The binder covered a surface of the Pyrobaculum EVE domain-containing protein made mostly of loops, with a short stretch of strand. Arginines and serines lay there among leucines and prolines, and three binder helices rested against them.

Target sequence: MYLLFKGRLANFSHSLLDYLERRSALIRRFLPGVFLWGASRRNSLLQEGAHVFLYVAKEVGFPGGVVLYGVLQKPEELLEKYWPEGEWPILLPIKVERLAPGVAESPLDPSRWRPVTLAQLQQIGVRVLPSPAQPLPEEKAKALLSLLR

Starting binder sequence: HRRRRLRELREAAKRDLAELLAEFERERDPDRIFDLMAEMMGIGFFLGAPPDDDRLESFYDGVRRMRRGEGMSPEEREEVRADVADYFQRVLSQ

The two are predicted to dock like this:
């Protein structure tokens, strides 16, 4: 199963800094290399072992696009507020396999990141929908992965 | 055994969609309606063919107008909701 997750820059940046610095009590429950994401509800698509990409929406100073690829770990209930925006009672731990260029090197400066952009996604036939977890056909997911250096 | 696991996953996804659709039909907050439609769209992509581009655009345009309160009559609001609901009812019946 390949899924495209979506989020906003503020929440991604929060998770990114915690992934790199490992300061929160929550992240310390997981092995190094785990990135914490969230969902508003469980559903049957959110299964351990799913291959996941994370698309971060465009904002001032960031063109938008796919910034992360990894493997979904077991979803858990989250009884605390972790992200600055919204309510995310389902914790989605991701074992990170790739980050877009610049993300780890300049985590506080999204203008230096080189995401797989919306234009590139359109070129490989991936429509980006508002859905929080969008299934991708395997052939398109593999094309996306080859673009995410 | 892979066929059995895939069939079980598809049946679980149908149950998820049915639950979401029931919530969608009773929800009145435009922000919640948008979120429910977005969730249903992800499940629907897994279960079958997505709406064509024109229908997809129409669904999101209608709900986006509803969220912004942009001159939509109660009748227009119900028509948008009904169109979205009818689509996902057809997905469930397949």
């Amino acid at each position: 199963m390949y899924l495209l997750f979506k989020g906003r820059l503020a929440n991604f940046s929060h998770s990114l800094l915690d992934y790199l610095e490992r300061r929160s009590a929550l992240i310390r429950r997981f092995l190094p290399g785990v990135f914490l994401w969230g969902a508003s509800r469980r559903n049957s698509l959110l299964q351990e072992g799913a291959h996941v990409f994370l698309y971060v929406a465009k904002e001032v100073g960031f063109p938008g696009g796919v910034v992360l690829y990894g493997v979904l770990q077991k979803p858990e209930e989250l009884l605390e507020k972790y992200w600055p925006e919204g309510e995310w009672p389902i914790l989605l731990p991701i074992k990170v396999e790739r980050l877009a260029p610049g993300v780890a090197e300049s985590p506080l400066d999204p203008s230096r990141w080189r995401p797989v952009t919306l234009a590139q996604l359109q070129q490989i036939g991936v429509r980006v929908l508002p859905s929080p977890a969008q299934p991708l056909p395997e052939e398109k997911a593999k094309a996306l992965l080859s673009l995410l250096r | 055994h892979r066929r059995r696991r895939l069939r079980e996953l598809r049946e679980a996804a149908k149950r998820d969609l049915a639950e979401l659709l029931a919530e969608f039909e009773r929800e009145r907050d435009p922000d919640r309606i948008f979120d429910l439609m977005a969730e249903m769209m992800g499940i629907g992509f897994f279960l079958g063919a997505p709406p064509d581009d024109d229908r997809l655009e129409s669904f999101y345009d209608g709900v986006r107008r509803m969220r912004r309160g942009e001159g939509m009559s109660p009748e227009e609001r119900e028509e948008v909701r009904a169109d979205v609901a009818d689509y996902f009812q057809r997905v469930l019946s397949q």

All structures were modelled, and every binding outcome was predicted from those models rather than measured. Each mutant was made from the best binder so far, called the parent sequence, and all substitutions were in the binder.

## Mutant 1

The substitutions were F to Y at position 46, which lay against target M1 and L45, and E to D at position 57, which had no stable partner. With both in place, the binder appeared in the model to outbind the parent sequence, and both were kept. Y46 preserved the ring's contacts, while D57 formed a salt bridge with target R127. The shorter acid may have placed its charge better, though neither change was tested alone.

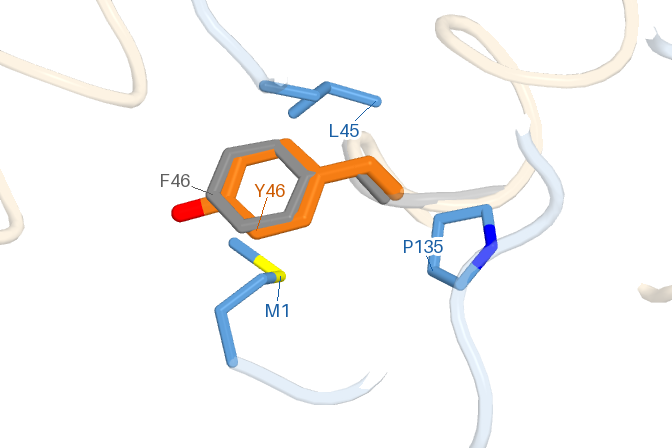
F to Y at position 46, with the old side chain in gray, the new in orange, and target M1, L45 and P135 in blue. Dashes in these pictures mark polar contacts in a single prediction; the text goes by what most predictions agree on, which may be fewer bonds.

## Mutant 2

A to L at position 13 accompanied G to D at position 42. The alanine's backbone had hydrogen-bonded to target S44, and the glycine had grazed target L45, S131, A133 and P135. As long as this pair was included, the binder was predicted to outbind the parent sequence, and the pair was carried forward. L13 rested on target S44 and L45. D42, on the second helix, hydrogen-bonded to target S131 and the backbone of A133 and Q134, and binder E39 gained a salt bridge with target R41. Both larger side chains probably filled unused space.

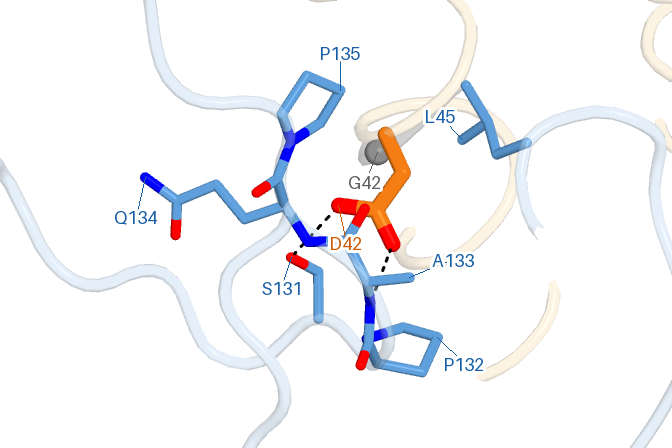
G to D at position 42, beside target S131, A133, Q134 and P135.

## Mutant 3

R to E at position 32 reversed a positive charge near target R41, and D to N at position 42 neutralized the acid bonded to the target strand. This binder was predicted to underperform the parent sequence greatly. E32 found no lasting partner, N42 lacked the bond to target Q134, and binder E39 lost its salt bridge. An amide may suit the strand's backbone donors less well than a carboxylate does.

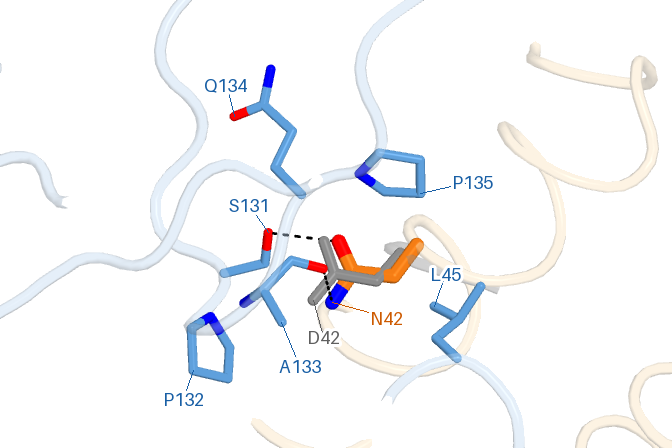
D to N at position 42, beside target S131, A133 and Q134.

## Mutant 4

This mutant combined F to Y at position 45, D to Y at position 53 and D to P at position 57. The phenylalanine had touched target L129 and P135, and both aspartates had paired with target R127. With these in place, the modelled binder appeared to underperform the parent sequence. Y45 additionally reached target Q134 and P57 leaned on R127, but both salt bridges there vanished. Lost charge pairing and a proline within the third helix were plausible costs.

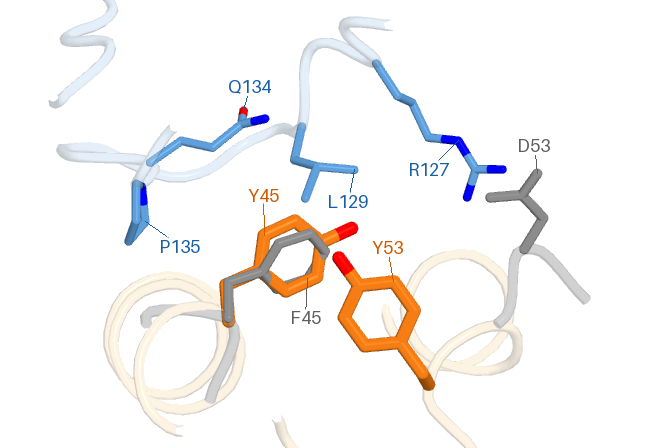
F to Y at position 45 and D to Y at position 53, with target R127, L129, Q134 and P135.

## Mutant 5

The substitutions were L to E at position 13, D to N at position 42, D to E at position 57 and R to S at position 64. On the target, the old residues had respectively touched S44 and L45, bonded to the strand, paired with R127 and brushed P130. As long as these were included, the binder was expected to fall far below the parent sequence. It could not be placed reliably on the target, so no contacts explained the result.

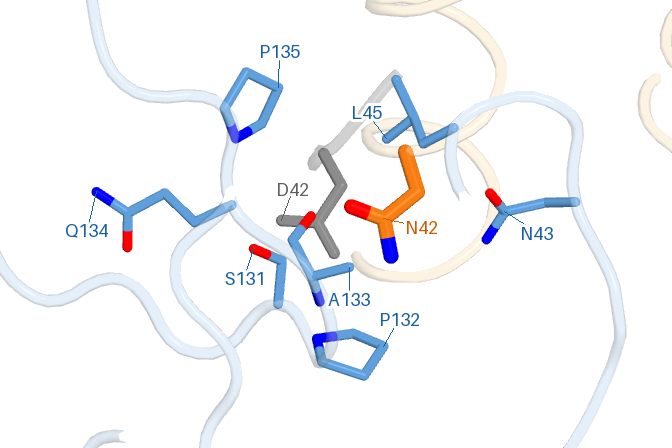
D to N at position 42, with target S131, A133 and Q134.

## Mutant 6

E to D at position 39 shortened an acid that engaged target S40, R41 and P132, while Y to M at position 46 replaced the ring on target M1, L45 and P135. The binder with both roughly matched the parent sequence in predicted binding, and neither was kept. D39 merely rested against R41, whereas M46 retained the ring's partners. The glutamate's polar bonds seemed dispensable, unless methionine offset their loss.

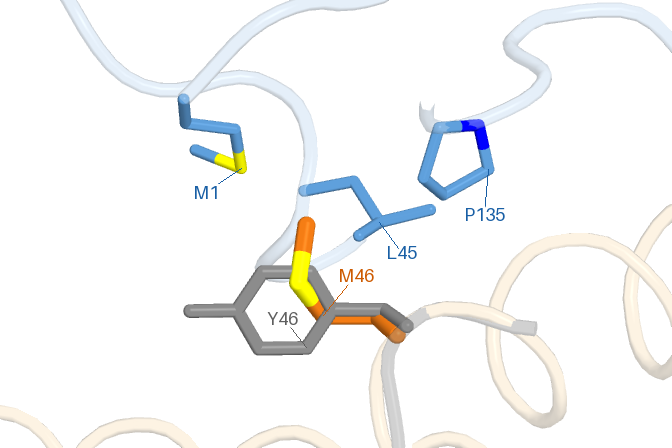
Y to M at position 46, beside target M1, L45 and P135.

## Mutant 7

L to F at position 13 enlarged the residue on target S44 and L45, and Y to F at position 60 removed a hydroxyl from the ring on target P130. With these in place, the modelled binder appeared to underperform the parent sequence by a wide margin. Both positions kept their partners, but binder L9 left target S44 and binder F45 left target P135. The bulkier F13 may have shifted the helices.

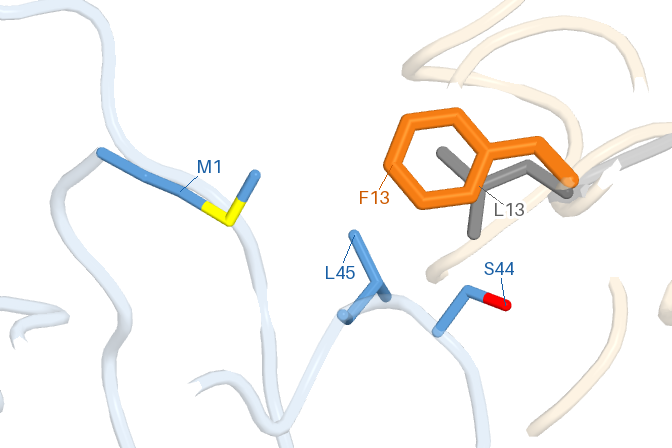
L to F at position 13, near target M1, S44 and L45.

## Mutant 8

D to P at position 42 replaced the acid on the target strand, alongside Y to F at position 60, over target P130. As long as both were included, the binder was predicted to trail the parent sequence badly. F60 stayed on P130, while P42 touched target S131 and P135 without hydrogen bonding. Proline offers no side-chain acceptor and may also have strained the helix.

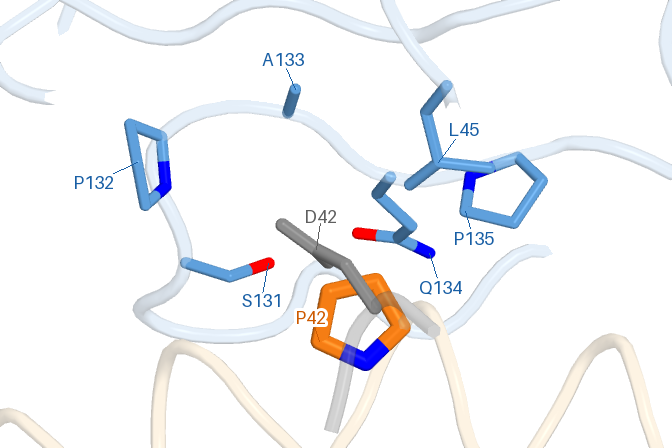
D to P at position 42, beside target S131, A133 and P135.

## Mutant 9

D to R at position 16 was paired with L to I at position 56. The aspartate had hydrogen-bonded to the side chain and backbone of target S44, and the leucine had lain on target R127 and L129. This binder greatly underperformed the parent sequence in the prediction. Both new residues only skimmed those partners, and binder L20 and E23 lost target R41. The long, positive arginine may have unseated the first helix.

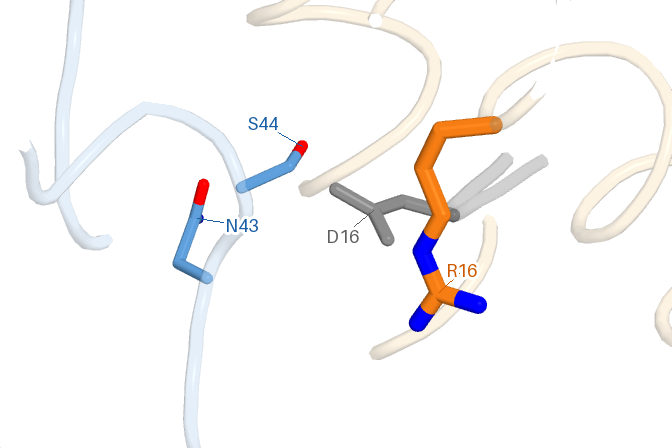
D to R at position 16, near target N43 and S44.

## Mutant 10

The substitutions were L to Y at position 9, F to M at position 45, Y to R at position 60 and R to I at position 64. On the target, the leucine had touched S44, the phenylalanine L129 and P135, and the tyrosine P130, which the arginine also grazed. With these in place, the modelled binder appeared far weaker than the parent sequence. Y9 gained target M1, Q47 and a hydrogen bond to the S44 backbone, M45 kept its partners, and I64 had none. R60 left P130 and approached target R127, so repulsion and lost packing may have outweighed the gains.

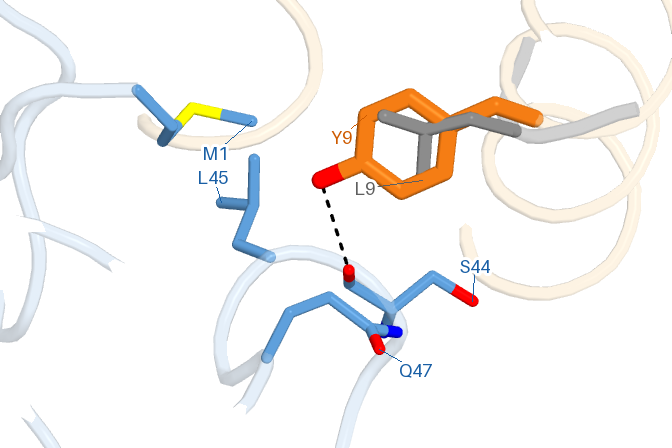
L to Y at position 9, with target M1, S44 and Q47.

## Mutant 11

L to Q at position 20 and F to Y at position 34 added polarity to residues lying on target R41 and P130, respectively. As long as both were included, the binder was expected to underperform the parent sequence. Q20 still met R41, but Y34 hardly reached P130. Either site may have preferred a more hydrophobic partner.

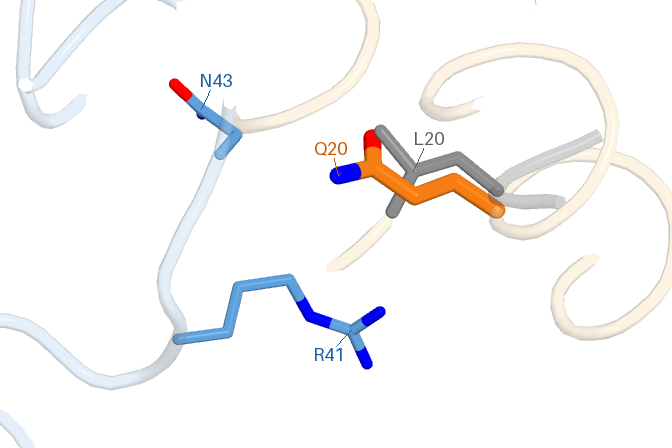
L to Q at position 20, near target R41 and N43.

## Mutant 12

This mutant carried L to K at position 20, E to V at position 39 and R to E at position 64. The leucine and glutamate had both contacted target R41, and the arginine had brushed target P130. The binder fell far short of the parent sequence in computed binding. K20 brought a like charge near R41, V39 scarcely touched it, and E64 had no stable partner. Repulsion and looser packing around R41 were likely causes.

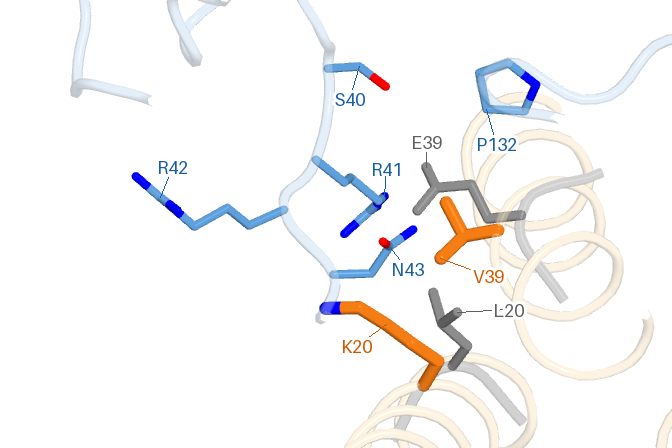
E to V at position 39 and L to K at position 20, with target S40, R41, N43 and P132.

## Mutant 13

L to F at position 13, over target S44 and L45, was combined with D to N at position 53, a salt-bridge partner of target R127. With these in place, the modelled binder appeared to underperform the parent sequence. N53 only grazed R127. F13 kept its partners, but binder L9 again lost target S44, suggesting that crowding added to the cost of the missing charge.

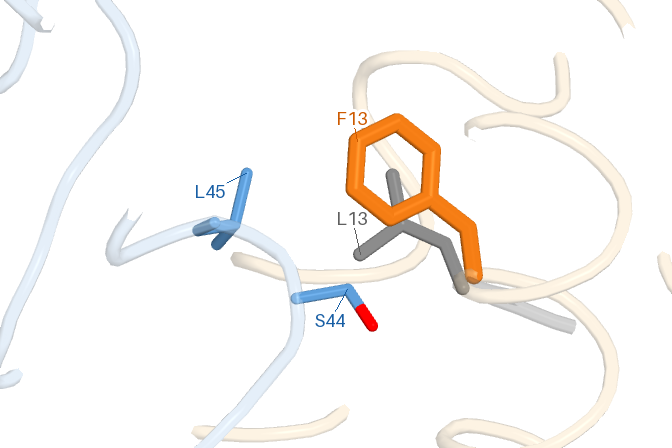
L to F at position 13, beside target S44 and L45.

## Mutant 14

D to P at position 42 and Y to Q at position 46 replaced the acid on the target strand and the ring on target M1, L45 and P135. R to D at position 68 altered a residue without steady contacts. This binder was predicted to underperform the parent sequence severely. P42 made no hydrogen bonds to the target, Q46 retained only L45, and D68 stayed unengaged. The polar and hydrophobic losses probably compounded each other.

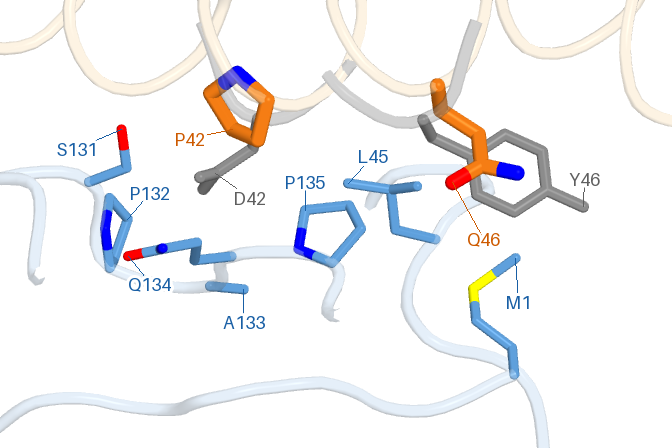
D to P at position 42 and Y to Q at position 46, with target M1, L45, S131 and P135.

## Mutant 15

D to F at position 42 exchanged the strand-binding acid for a ring, and F to Y at position 45 altered the residue on target L129 and P135. As long as both were included, the binder was expected to lag far behind the parent sequence. Y45 kept its partners, and F42 spread across the strand and target L3, L45 and L46. Broad packing apparently could not replace the aspartate's hydrogen bonds.

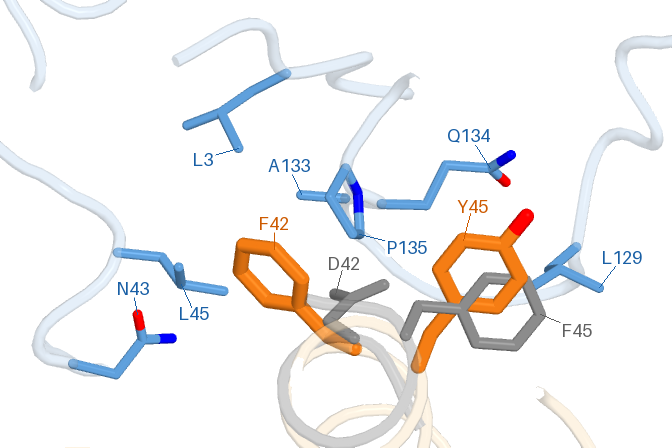
D to F at position 42 and F to Y at position 45, with target L3, L45, L129 and P135.

## Mutant 16

F to I at position 34 changed the ring on target P130, and L to Y at position 56 changed the residue on target R127 and L129. The binder with both underperformed the parent sequence in the prediction. Neither new side chain held a steady contact, perhaps because isoleucine was too short and tyrosine too large for their respective sites.

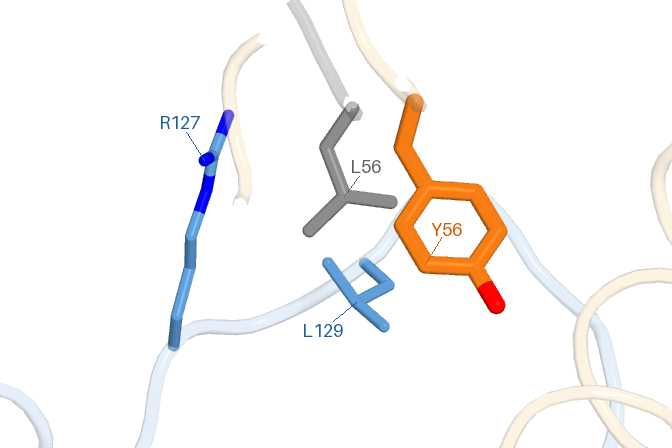
L to Y at position 56, near target R127 and L129.

## Mutant 17

The substitutions were D to E at position 35, F to I at position 45 and Y to F at position 60. The aspartate had lacked a stable partner, the phenylalanine had touched target L129 and P135, and the tyrosine had covered target P130. With these in place, the modelled binder appeared to outbind the parent sequence, and all were kept. E35 remained unengaged, I45 touched only P135, and F60 stayed on P130, so the contacts did not explain the gain. The result did suggest that F60 had not been the main liability in mutants 7 and 8.

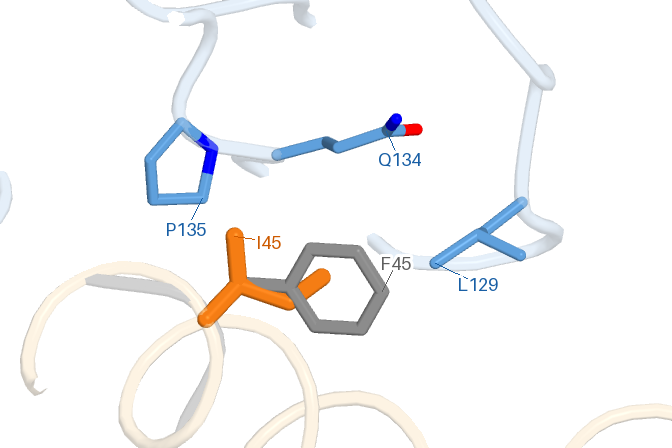
F to I at position 45, with target L129, Q134 and P135.

## Mutant 18

This mutant combined A to S at position 38, E to I at position 39, M to I at position 41 and L to I at position 56. On the target, the alanine had touched S131, the glutamate S40, R41 and P132, the methionine L129 (faintly), and the leucine R127. As long as these were included, the binder was predicted to outbind the parent sequence, and they were retained.

S38 and I41 made the same contacts as their predecessors, and I56 settled on target L129. I39 lay against target R41 and P132, while binder E35 took over the hydrogen bond to target S40. Isoleucine may have offered packing that the smaller valine in mutant 12 could not, although no substitution was isolated.

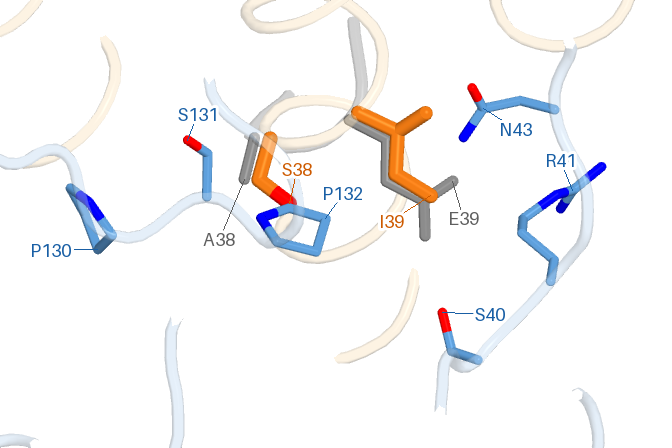
E to I at position 39 and A to S at position 38, with target S40, R41, S131 and P132.

## The resulting interface

Mutant 18 was the best design overall, with predicted binding far better than that of the starting binder and a confidently modelled interface.

Final binder sequence: HRRRRLRELREALKRDLAELLAEFERERDPDRIFELMSIMIDIGIYLGAPPDDDRIDSFFDGVRRMRRGEGMSPEEREEVRADVADYFQRVLSQ

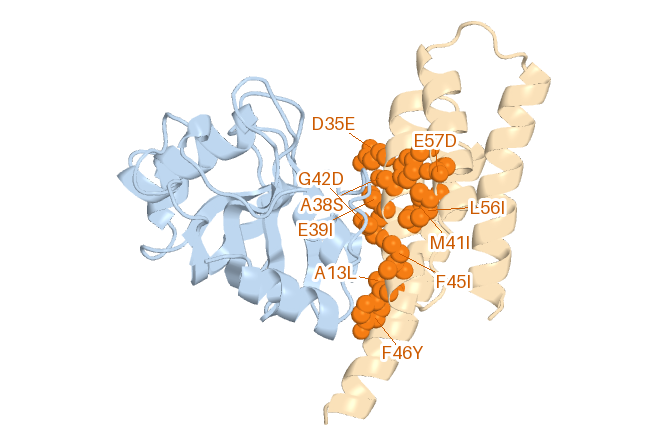
The final complex, with the target in pale blue, the binder in pale orange and side chains that differ from the start as orange spheres.

The predictions most consistently favored aspartate at binder position 42, hydrogen-bonded to target S131 and the backbone of A133 and Q134. They also favored acids at position 16 for target S44 and at positions 53 and 57 for target R127. Binder E23 paired with target R41 but was never varied.

Around these polar anchors, the models preferred hydrophobic side chains of fitting size: leucine at positions 13 and 20 against target L45 and R41, phenylalanine at 34 and 60 on target P130, and isoleucine at 39, 45 and 56 on target P132, P135 and L129, respectively. Position 46 accepted tyrosine or, apparently, methionine over target M1 and L45.

Because substitutions always came in groups, what to avoid remained an inference. The predictions disfavored replacing D42 or D16, removing the acids near target R127, and placing positive charge at binder position 20 or 60. They also weighed against aromatic rings at positions 13 and 56, and against proline within the contacting helices.